# Mutating a minibinder against corrinoid adenosyltransferase

Target, bacterial corrinoid adenosyltransferase: MARIYTRTGDDGTTGLIGGERVFKNSLRIEALGALDELNALIGVARALKLPERVDQILRMIQDHLFMLGTEIATPAAERRPETAVDLEAVQMLEEAIDFYEAKLTPLHKFILPGGGKAGAVLHLARAVARRAERQCVALSRSEEINMQLVSYLNRLSDLCFVIARFVNQHESVAESYPGSGSDSS

Starting binder: MLSPEVRERADRFLEGVRFLKEQFGPASTLEQALGAMELQMKKFRRMGVPEEELRAVEEYLRRRIREIYAE

Predicted structure:
Amino acid sequence: MARIYTRTGDDGTTGLIGGERVFKNSLRIEALGALDELNALIGVARALKLPERVDQILRMIQDHLFMLGTEIATPAAERRPETAVDLEAVQMLEEAIDFYEAKLTPLHKFILPGGGKAGAVLHLARAVARRAERQCVALSRSEEINMQLVSYLNRLSDLCFVIARFVNQHESVAESYPGSGSDSS
Amino acid sequence: MLSPEVRERADRFLEGVRFLKEQFGPASTLEQALGAMELQMKKFRRMGVPEEELRAVEEYLRRRIREIYAE
């Protein structure tokens, strides 16, 4: 029977697509790890029984993040699979942001990240998406990468913010403001 | 029969699937890989791949993905 572990990485290295081995703390591996963490966190959010349309969008995002991982794992541009993230994928996020933002009560003050369980997890996903973006920007300074990936992650963090507010509103959870503690209902 | 271009692109996609399965272990699931396959199929449609070839490459990808996750 196959084992979960293989021991091929016990020397602190891992293989990339194309056979190149790199240290696990390289910028490319850091970017891959950030994408994996973000994908897993979106999976946690989906386990919290989201509205169906929100769940469907998050699932599509998980498919995008999987494909982005394969692209980042391939340092030689001529060997890369087709990019999963293009202008259309970024536009899909922008359309979703606009759709859900139109359903929200306008903010008059900065809000604290939190709310119900789903809202709180989505605020965390927002922050993790911002970190994943920074890791990809760091990689882009030394390696050629598809910069639409950076745009995608930027929009994804905005979508996480909007959806976090949407699910809190949907669950009738009041948002918190710095210093006041007042429910804005 | 897959044209050489379609086969090469499909094989690059499959190499990525195998890498992620190996890199992330049990957290990389068959369901996720099949979802990503749908994105790859969308790209083939945009390239103008003929309908008969689309069916063939989808069958090829599904078979290969299932084999990867059965290893």

Every structure and every effect on binding here is computed by a model, not measured.

## Alanine in place of Phe19, isoleucine in place of Gln23

In the binder's first helix, Phe19 rests against target Leu16, Ile17, Leu32 and Ala73, while Gln23 hydrogen-bonds to target Thr14. How does this variant fare?

Prediction: It is more likely to bind, by the model, and becomes the current lead. Ala19 retains only Ile17, while Ile23 grazes much of the ring's former patch, which may suit a nonpolar side chain. Neither mutation can be credited alone.

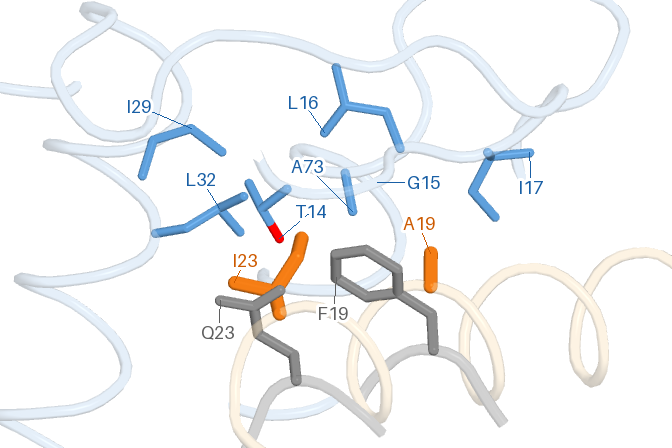
Alanine in place of Phe19 and isoleucine in place of Gln23 (old gray, new orange), near target Ile17, Leu32 and Ala73 (blue). Here and below, any dashes link polar atoms that lie close in one sampled model; only those that persist from model to model count as bonds in the text.

## Threonine in place of Ile23, phenylalanine in place of Ala33

Binder Ile23 brushes target Ile29 and Leu32, and Ala33, in the second helix, meets target Phe66. What follows from replacing both?

Prediction: Binding is far less likely, and the model cannot place the variant reliably. Crowding at Phe66 or lost nonpolar contact could be responsible.

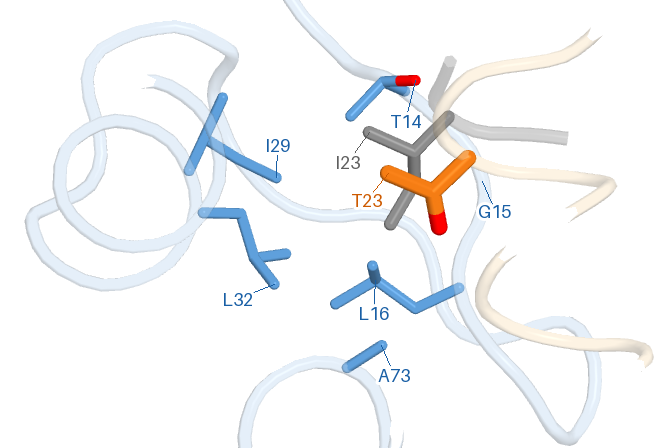
Threonine in place of Ile23, near target Ile29, Leu32 and Ala73.

## Lysine in place of Arg12, valine in place of Leu39, proline in place of Glu51

The binder's first-helix Arg12 follows the target's Glu78 to Pro81, and second-helix Leu39 contacts target Asp63, His64 and Met67. Third-helix Glu51 has no steady partner. What happens?

Prediction: The model rates this variant more likely to bind, making it the current lead. Lys12 keeps only Pro81, while Val39 keeps leucine's partners and adds target Ala84. Compact valine may fit better, though its effect is not isolated.

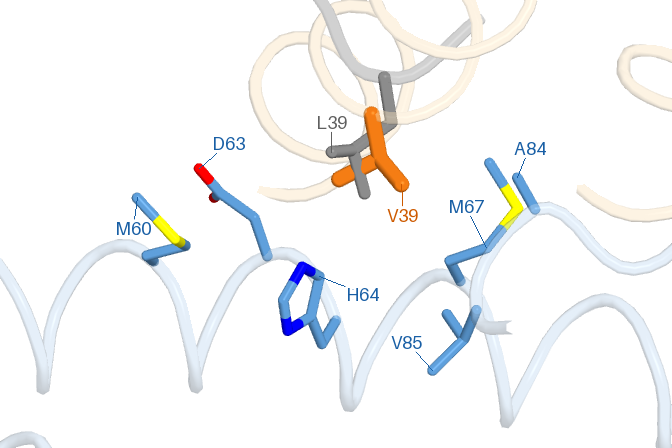
Valine in place of Leu39, near target Asp63, His64, Met67 and Ala84.

## Methionine in place of Val39, glutamate in place of Lys43

Both binder residues touch target Ala84 from the second helix, and Lys43 forms a salt bridge with target Asp86. How does the variant compare?

Prediction: By the model, it is far less likely to bind. Met39 preserves valine's contacts, but Glu43 disengages, probably repelled by Asp86.

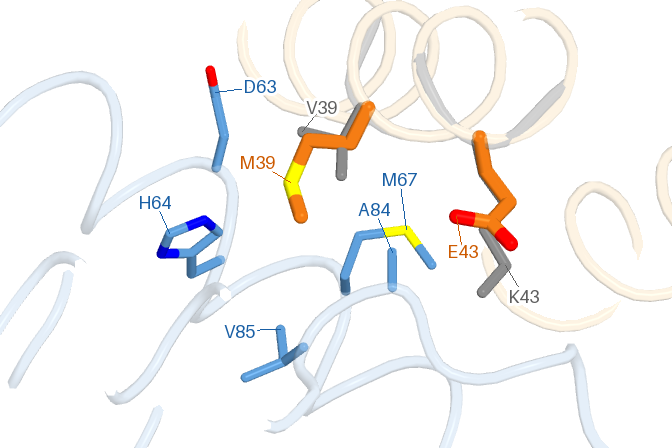
Methionine in place of Val39 and glutamate in place of Lys43, near target Met67 and Ala84, with the old binder overlaid on the new pose.

## Glycine in place of Ala19, serine in place of Ala36

Binder Ala19 skims target Ala73, and second-helix Ala36 sits against target Phe66 and Met67. What do these mutations do?

Prediction: Modelled binding becomes far less likely. Ser36 keeps the same neighbours and Gly19 grazes target Ile17, so contacts explain little. Glycine may loosen the helix, and serine's hydroxyl may suit its nonpolar surroundings poorly.

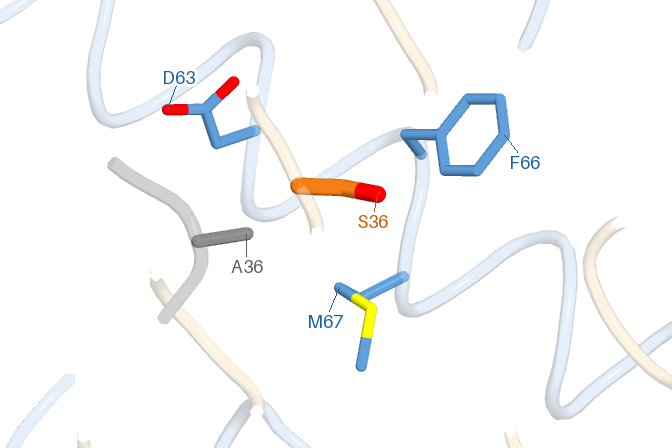
Serine in place of Ala36, near target Phe66 and Met67.

## Arginine in place of Lys12, valine in place of Gly35, arginine in place of Val39

Binder Lys12 touches target Pro81. In the second helix, Gly35 lies near target Arg59 and Asp63, and Val39 against target His64 and Met67. What is the effect?

Prediction: This variant is far less likely to bind and has no dependable modelled position. Larger side chains at 35 and 39 may hold the second helix off the target.

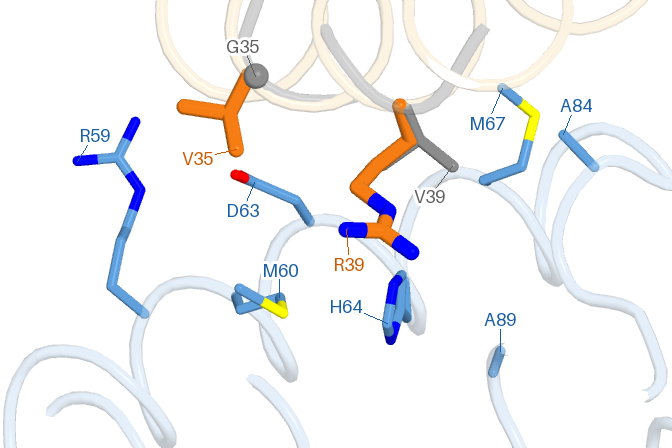
Arginine in place of Val39 and valine in place of Gly35, overlaid on the earlier pose near target Arg59, Asp63 and His64.

## Arginine in place of Lys12, phenylalanine in place of Ala19

Binder Lys12 meets target Pro81, and Ala19 just reaches target Ala73. What does restoring both starting residues do?

Prediction: The model finds binding far less likely. Arg12 only skims target Arg79 to Pro81, while Phe19 rests on target Leu32 and Ala73. These contacts do not readily explain so large a drop.

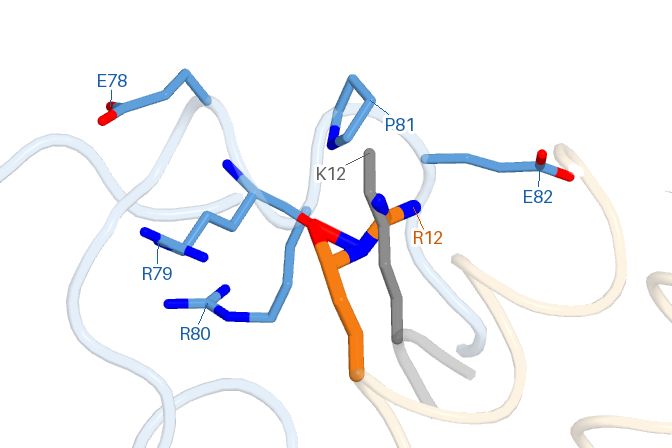
Arginine in place of Lys12, beside target Glu78 to Glu82.

## Glutamine in place of Phe24, isoleucine in place of Ala33

The binder's first-helix Phe24 covers target Leu32, Gly33 and Asp36, and Ala33 meets target Phe66. Which way does this pair go?

Prediction: The variant is less likely to bind, by the model. Gln24 hydrogen-bonds to the Leu32 backbone. Ile33 stays on Phe66, but binder Gln32 leaves that ring, perhaps displaced by the added bulk.

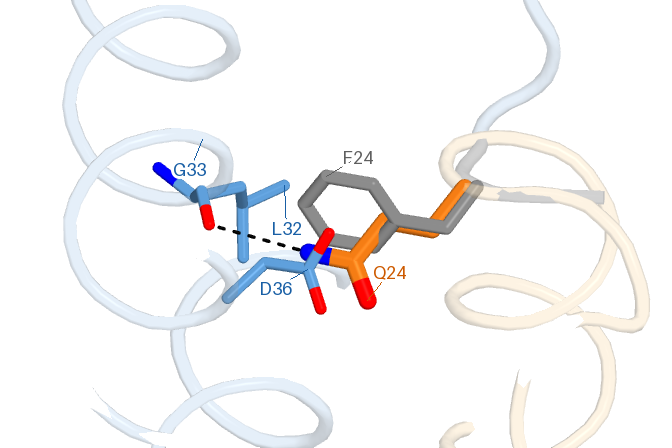
Glutamine in place of Phe24, near target Leu32 and Asp36, with the old binder overlaid on the new pose.

## Asparagine in place of Arg9, leucine in place of Phe24

In the binder's first helix, Arg9 leans on target Glu82, and Phe24 on target Leu32, Gly33 and Asp36. What if both shrink?

Prediction: Computed binding is more likely, and this becomes the current lead. Asn9 grazes Glu82, Leu24 keeps Asp36, and binder Leu20 gains target Leu32. The helix may settle better, although the mutated residues themselves touch less.

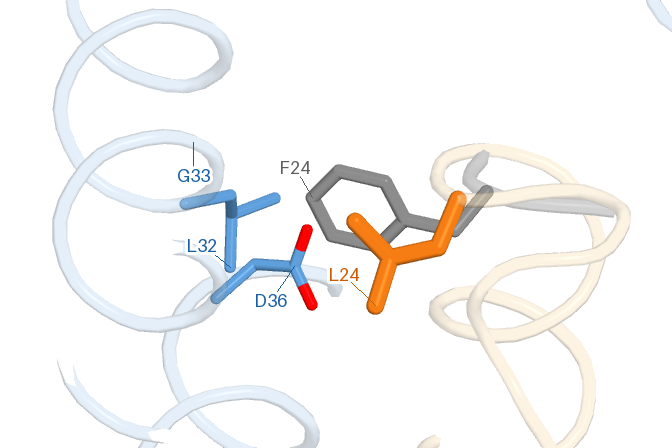
Leucine in place of Phe24, near target Leu32, Gly33 and Asp36.

## Arginine in place of Leu20, tyrosine in place of Ala27

The binder's first-helix Leu20 nestles among target Leu32, Phe66, Gly69, Thr70 and Ala73. Its loop residue Ala27 brushes target Asp36. How does the variant do?

Prediction: It is far less likely to bind in the model. Arg20 forms a salt bridge with Asp36, and Tyr27 finds no lasting partner. Burying charge in a largely nonpolar pocket probably costs more than the bridge returns.

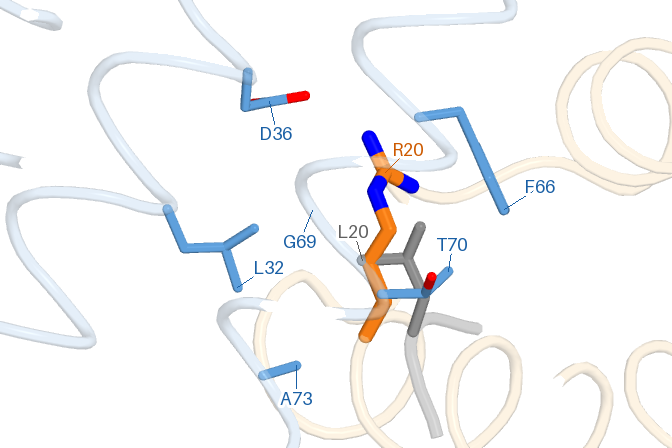
Arginine in place of Leu20, near target Leu32, Asp36 and Phe66.

## Isoleucine in place of Lys12, lysine in place of Gln32

In the current lead, Lys12 hydrogen-bonds to the target's Glu78 backbone and lies along its Arg79 to Pro81. The binder's second-helix Gln32 touches target Phe66. What changes?

Prediction: The model makes binding less likely. Lys32 keeps Phe66, and Ile12 touches Arg79 and Pro81. Isoleucine's side chain cannot donate the hydrogen bond, a plausible cost.

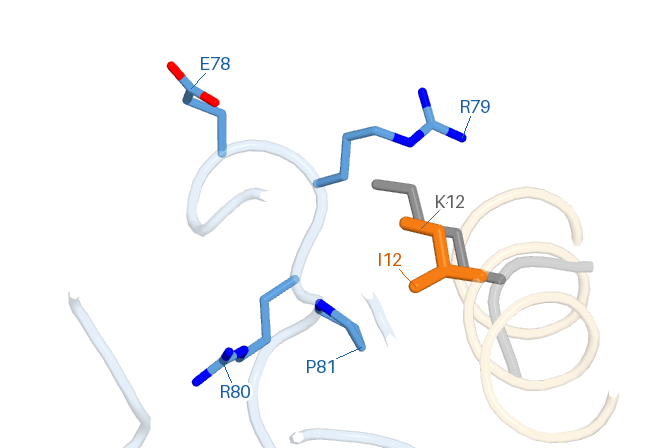
Isoleucine in place of Lys12, beside target Glu78 to Pro81.

## Asparagine in place of Gly35, isoleucine in place of Gln40

From the binder's second helix, Gly35 lightly contacts target Arg59 and Asp63, and Gln40 grazes target Met67 and Ala84. What is the result?

Prediction: This variant is less likely to bind, by the model, although Asn35 hydrogen-bonds to Arg59 and Ile40 keeps the light contacts. The contacts leave the decline unexplained.

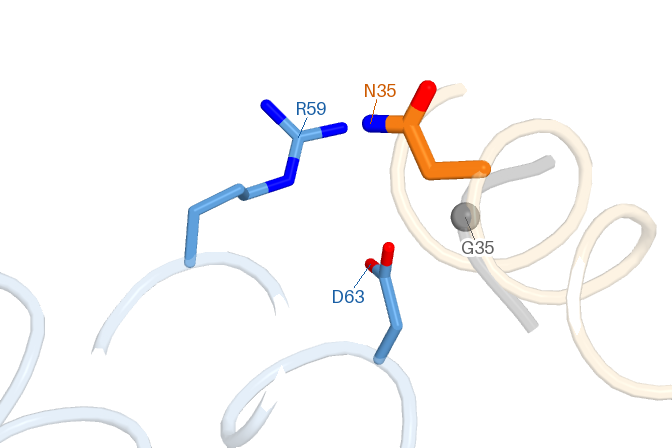
Asparagine in place of Gly35, near target Arg59 and Asp63.

## Glutamine in place of Lys12, aspartate in place of Pro26

Binder Lys12 spans target Glu78 to Pro81, while Pro26, in a binder loop, makes no consistent contact. How does this pair fare?

Prediction: Binding comes out less likely in the model. Gln12 retains only target Arg80, and Asp26 remains unengaged. Losing lysine's reach or proline's rigidity may matter.

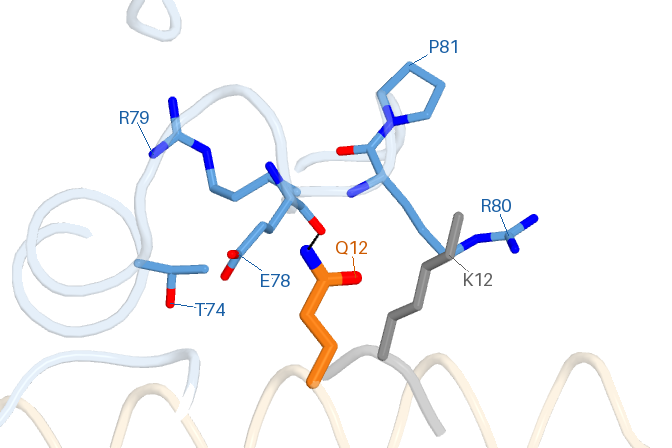
Glutamine in place of Lys12, beside target Glu78 to Pro81.

## Lysine in place of Glu5, tyrosine in place of Ala19

In the binder's first helix, Glu5 has no regular partner and Ala19 touches target Ala73. What do these replacements bring?

Prediction: More likely to bind by the model, this variant becomes the current lead. Lys5 forms a salt bridge with target Glu82. Tyr19 spreads over target Ala73, Thr74 and Pro75 and hydrogen-bonds to target Arg79, which phenylalanine's side chain cannot do. Either mutation could supply the gain.

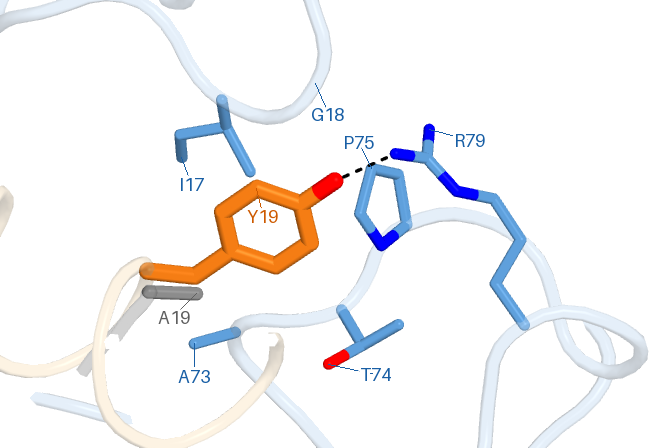
Tyrosine in place of Ala19, near target Ala73, Pro75 and Arg79.

## Aspartate in place of Lys12, tyrosine in place of Ala33, asparagine in place of Lys42

Binder Lys12 bonds to the target's Glu78 backbone, Ala33 meets target Phe66, and second-helix Lys42 skims target Glu88 and Met92. What happens when they change together?

Prediction: The model judges binding far less likely. Asp12 touches only target Arg80, Tyr33 stays on Phe66, and Asn42 loses contact. Binder Lys5 and Asn9 also lose their bonds to target Glu82, suggesting a loosened first helix.

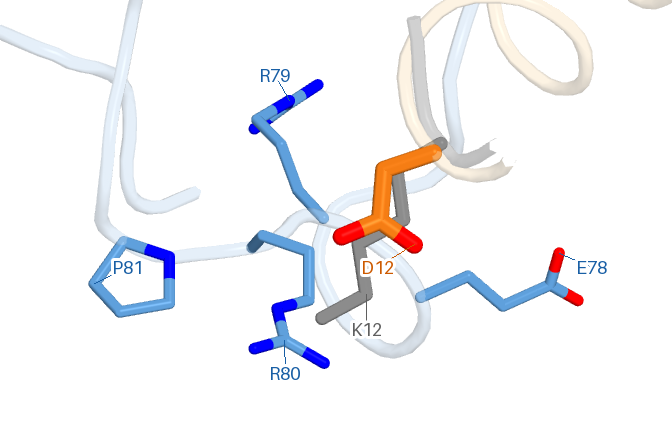
Aspartate in place of Lys12, beside target Glu78 to Pro81.

## Aspartate in place of Glu15, histidine in place of Gly35, histidine in place of Arg46

The binder's first-helix Glu15 pairs with target Arg79, and its second-helix Arg46 with target Asp86 and Glu88. Gly35 grazes target Asp63. How does the variant compare?

Prediction: It is far less likely to bind, by the model. His35 hydrogen-bonds to target Arg59 and Asp63, but Asp15 and His46 lose the salt bridges. Shorter reach and histidine's usually neutral charge probably contribute.

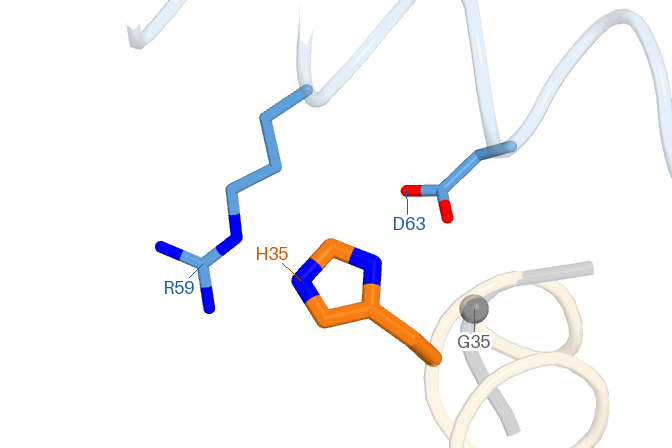
Histidine in place of Gly35, near target Arg59 and Asp63.

## Isoleucine in place of Phe13, tryptophan in place of Ala36

The binder's first-helix Phe13 and second-helix Ala36 both contact target Met67, and Ala36 also meets target Phe66. What is the outcome?

Prediction: Binding is far less likely, with no trustworthy arrangement in the model. Tryptophan probably overfills alanine's space, though losing Phe13 may also hurt.

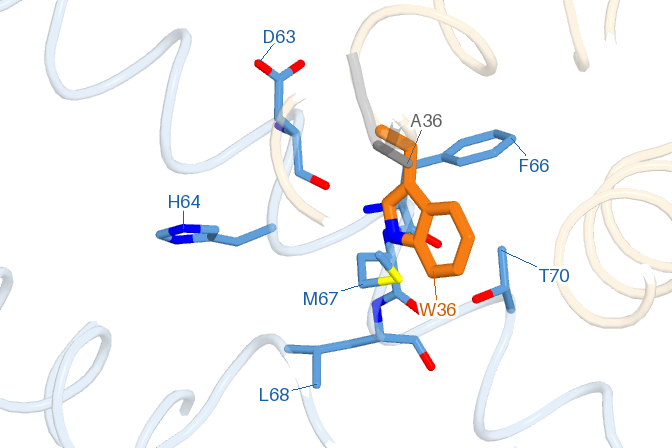
Tryptophan in place of Ala36, overlaid on the earlier pose near target Phe66 and Met67.

## Methionine in place of Gly16, leucine in place of Ile23

In the binder's first helix, Gly16 skims target Thr70, Ala73 and Thr74, while Ile23 sits among target Ile17, Ile29, Leu32 and Ala73. What follows?

Prediction: By the model, this variant is less likely to bind. Met16 makes broad contact, including target Thr70, Glu71 and Arg80, but Leu23 holds only target Thr14 and Ile17. Binder Leu24 and Ala33 lose their partners, so added bulk or altered branching may disturb the fit.

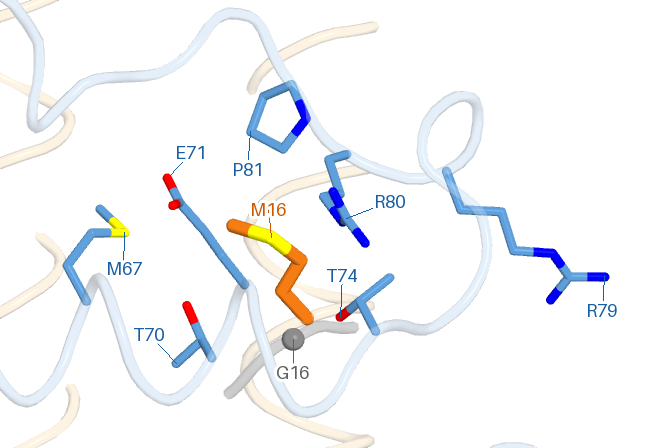
Methionine in place of Gly16, near target Thr70, Glu71, Thr74 and Arg80.

## What the target wants

The best design carries lysine in place of Glu5 and Arg12, asparagine in place of Arg9, tyrosine in place of Phe19, isoleucine in place of Gln23, leucine in place of Phe24 and valine in place of Leu39. Its interface is confidently predicted, and the model finds it far more likely to bind than the starting binder.

Final binder: MLSPKVRENADKFLEGVRYLKEILGPASTLEQALGAMEVQMKKFRRMGVPPEELRAVEEYLRRRIREIYAE

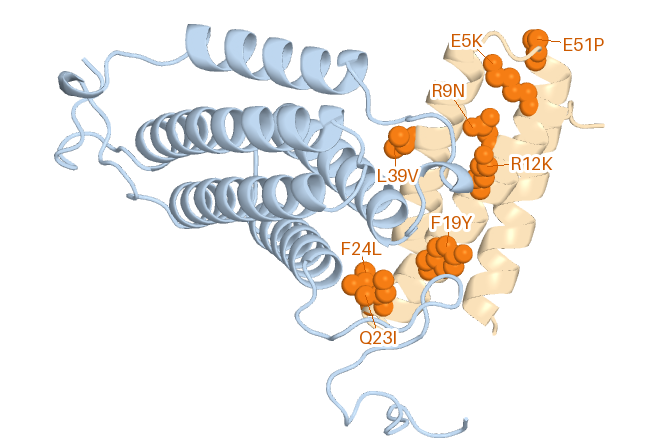
The final complex, with the target pale blue, the binder pale orange and mutated side chains as orange spheres.

Because mutations come in groups, preferences at single positions are inferences. The predictions favor a nonpolar centre: binder Phe13, Leu20, Ala33, Ala36 and Val39 around target Phe66 and Met67, with binder Ile23 against target Ile29 and Leu32, and binder Leu24 alongside.

Around that centre, they favor long side chains with matching polar groups. Binder Lys5, Lys43 and Arg46 meet the target's acidic Glu82, Asp86 and Glu88. Binder Glu15 and Tyr19 engage target Arg79, and binder Lys12 reaches the target's Glu78 backbone.

They disfavor enlarging binder Gly16, Ala33, Gly35 or Ala36, placing charge at 20 or 39, replacing Lys12, or giving up the salt bridges. A new hydrogen bond or salt bridge does not by itself guarantee likelier predicted binding.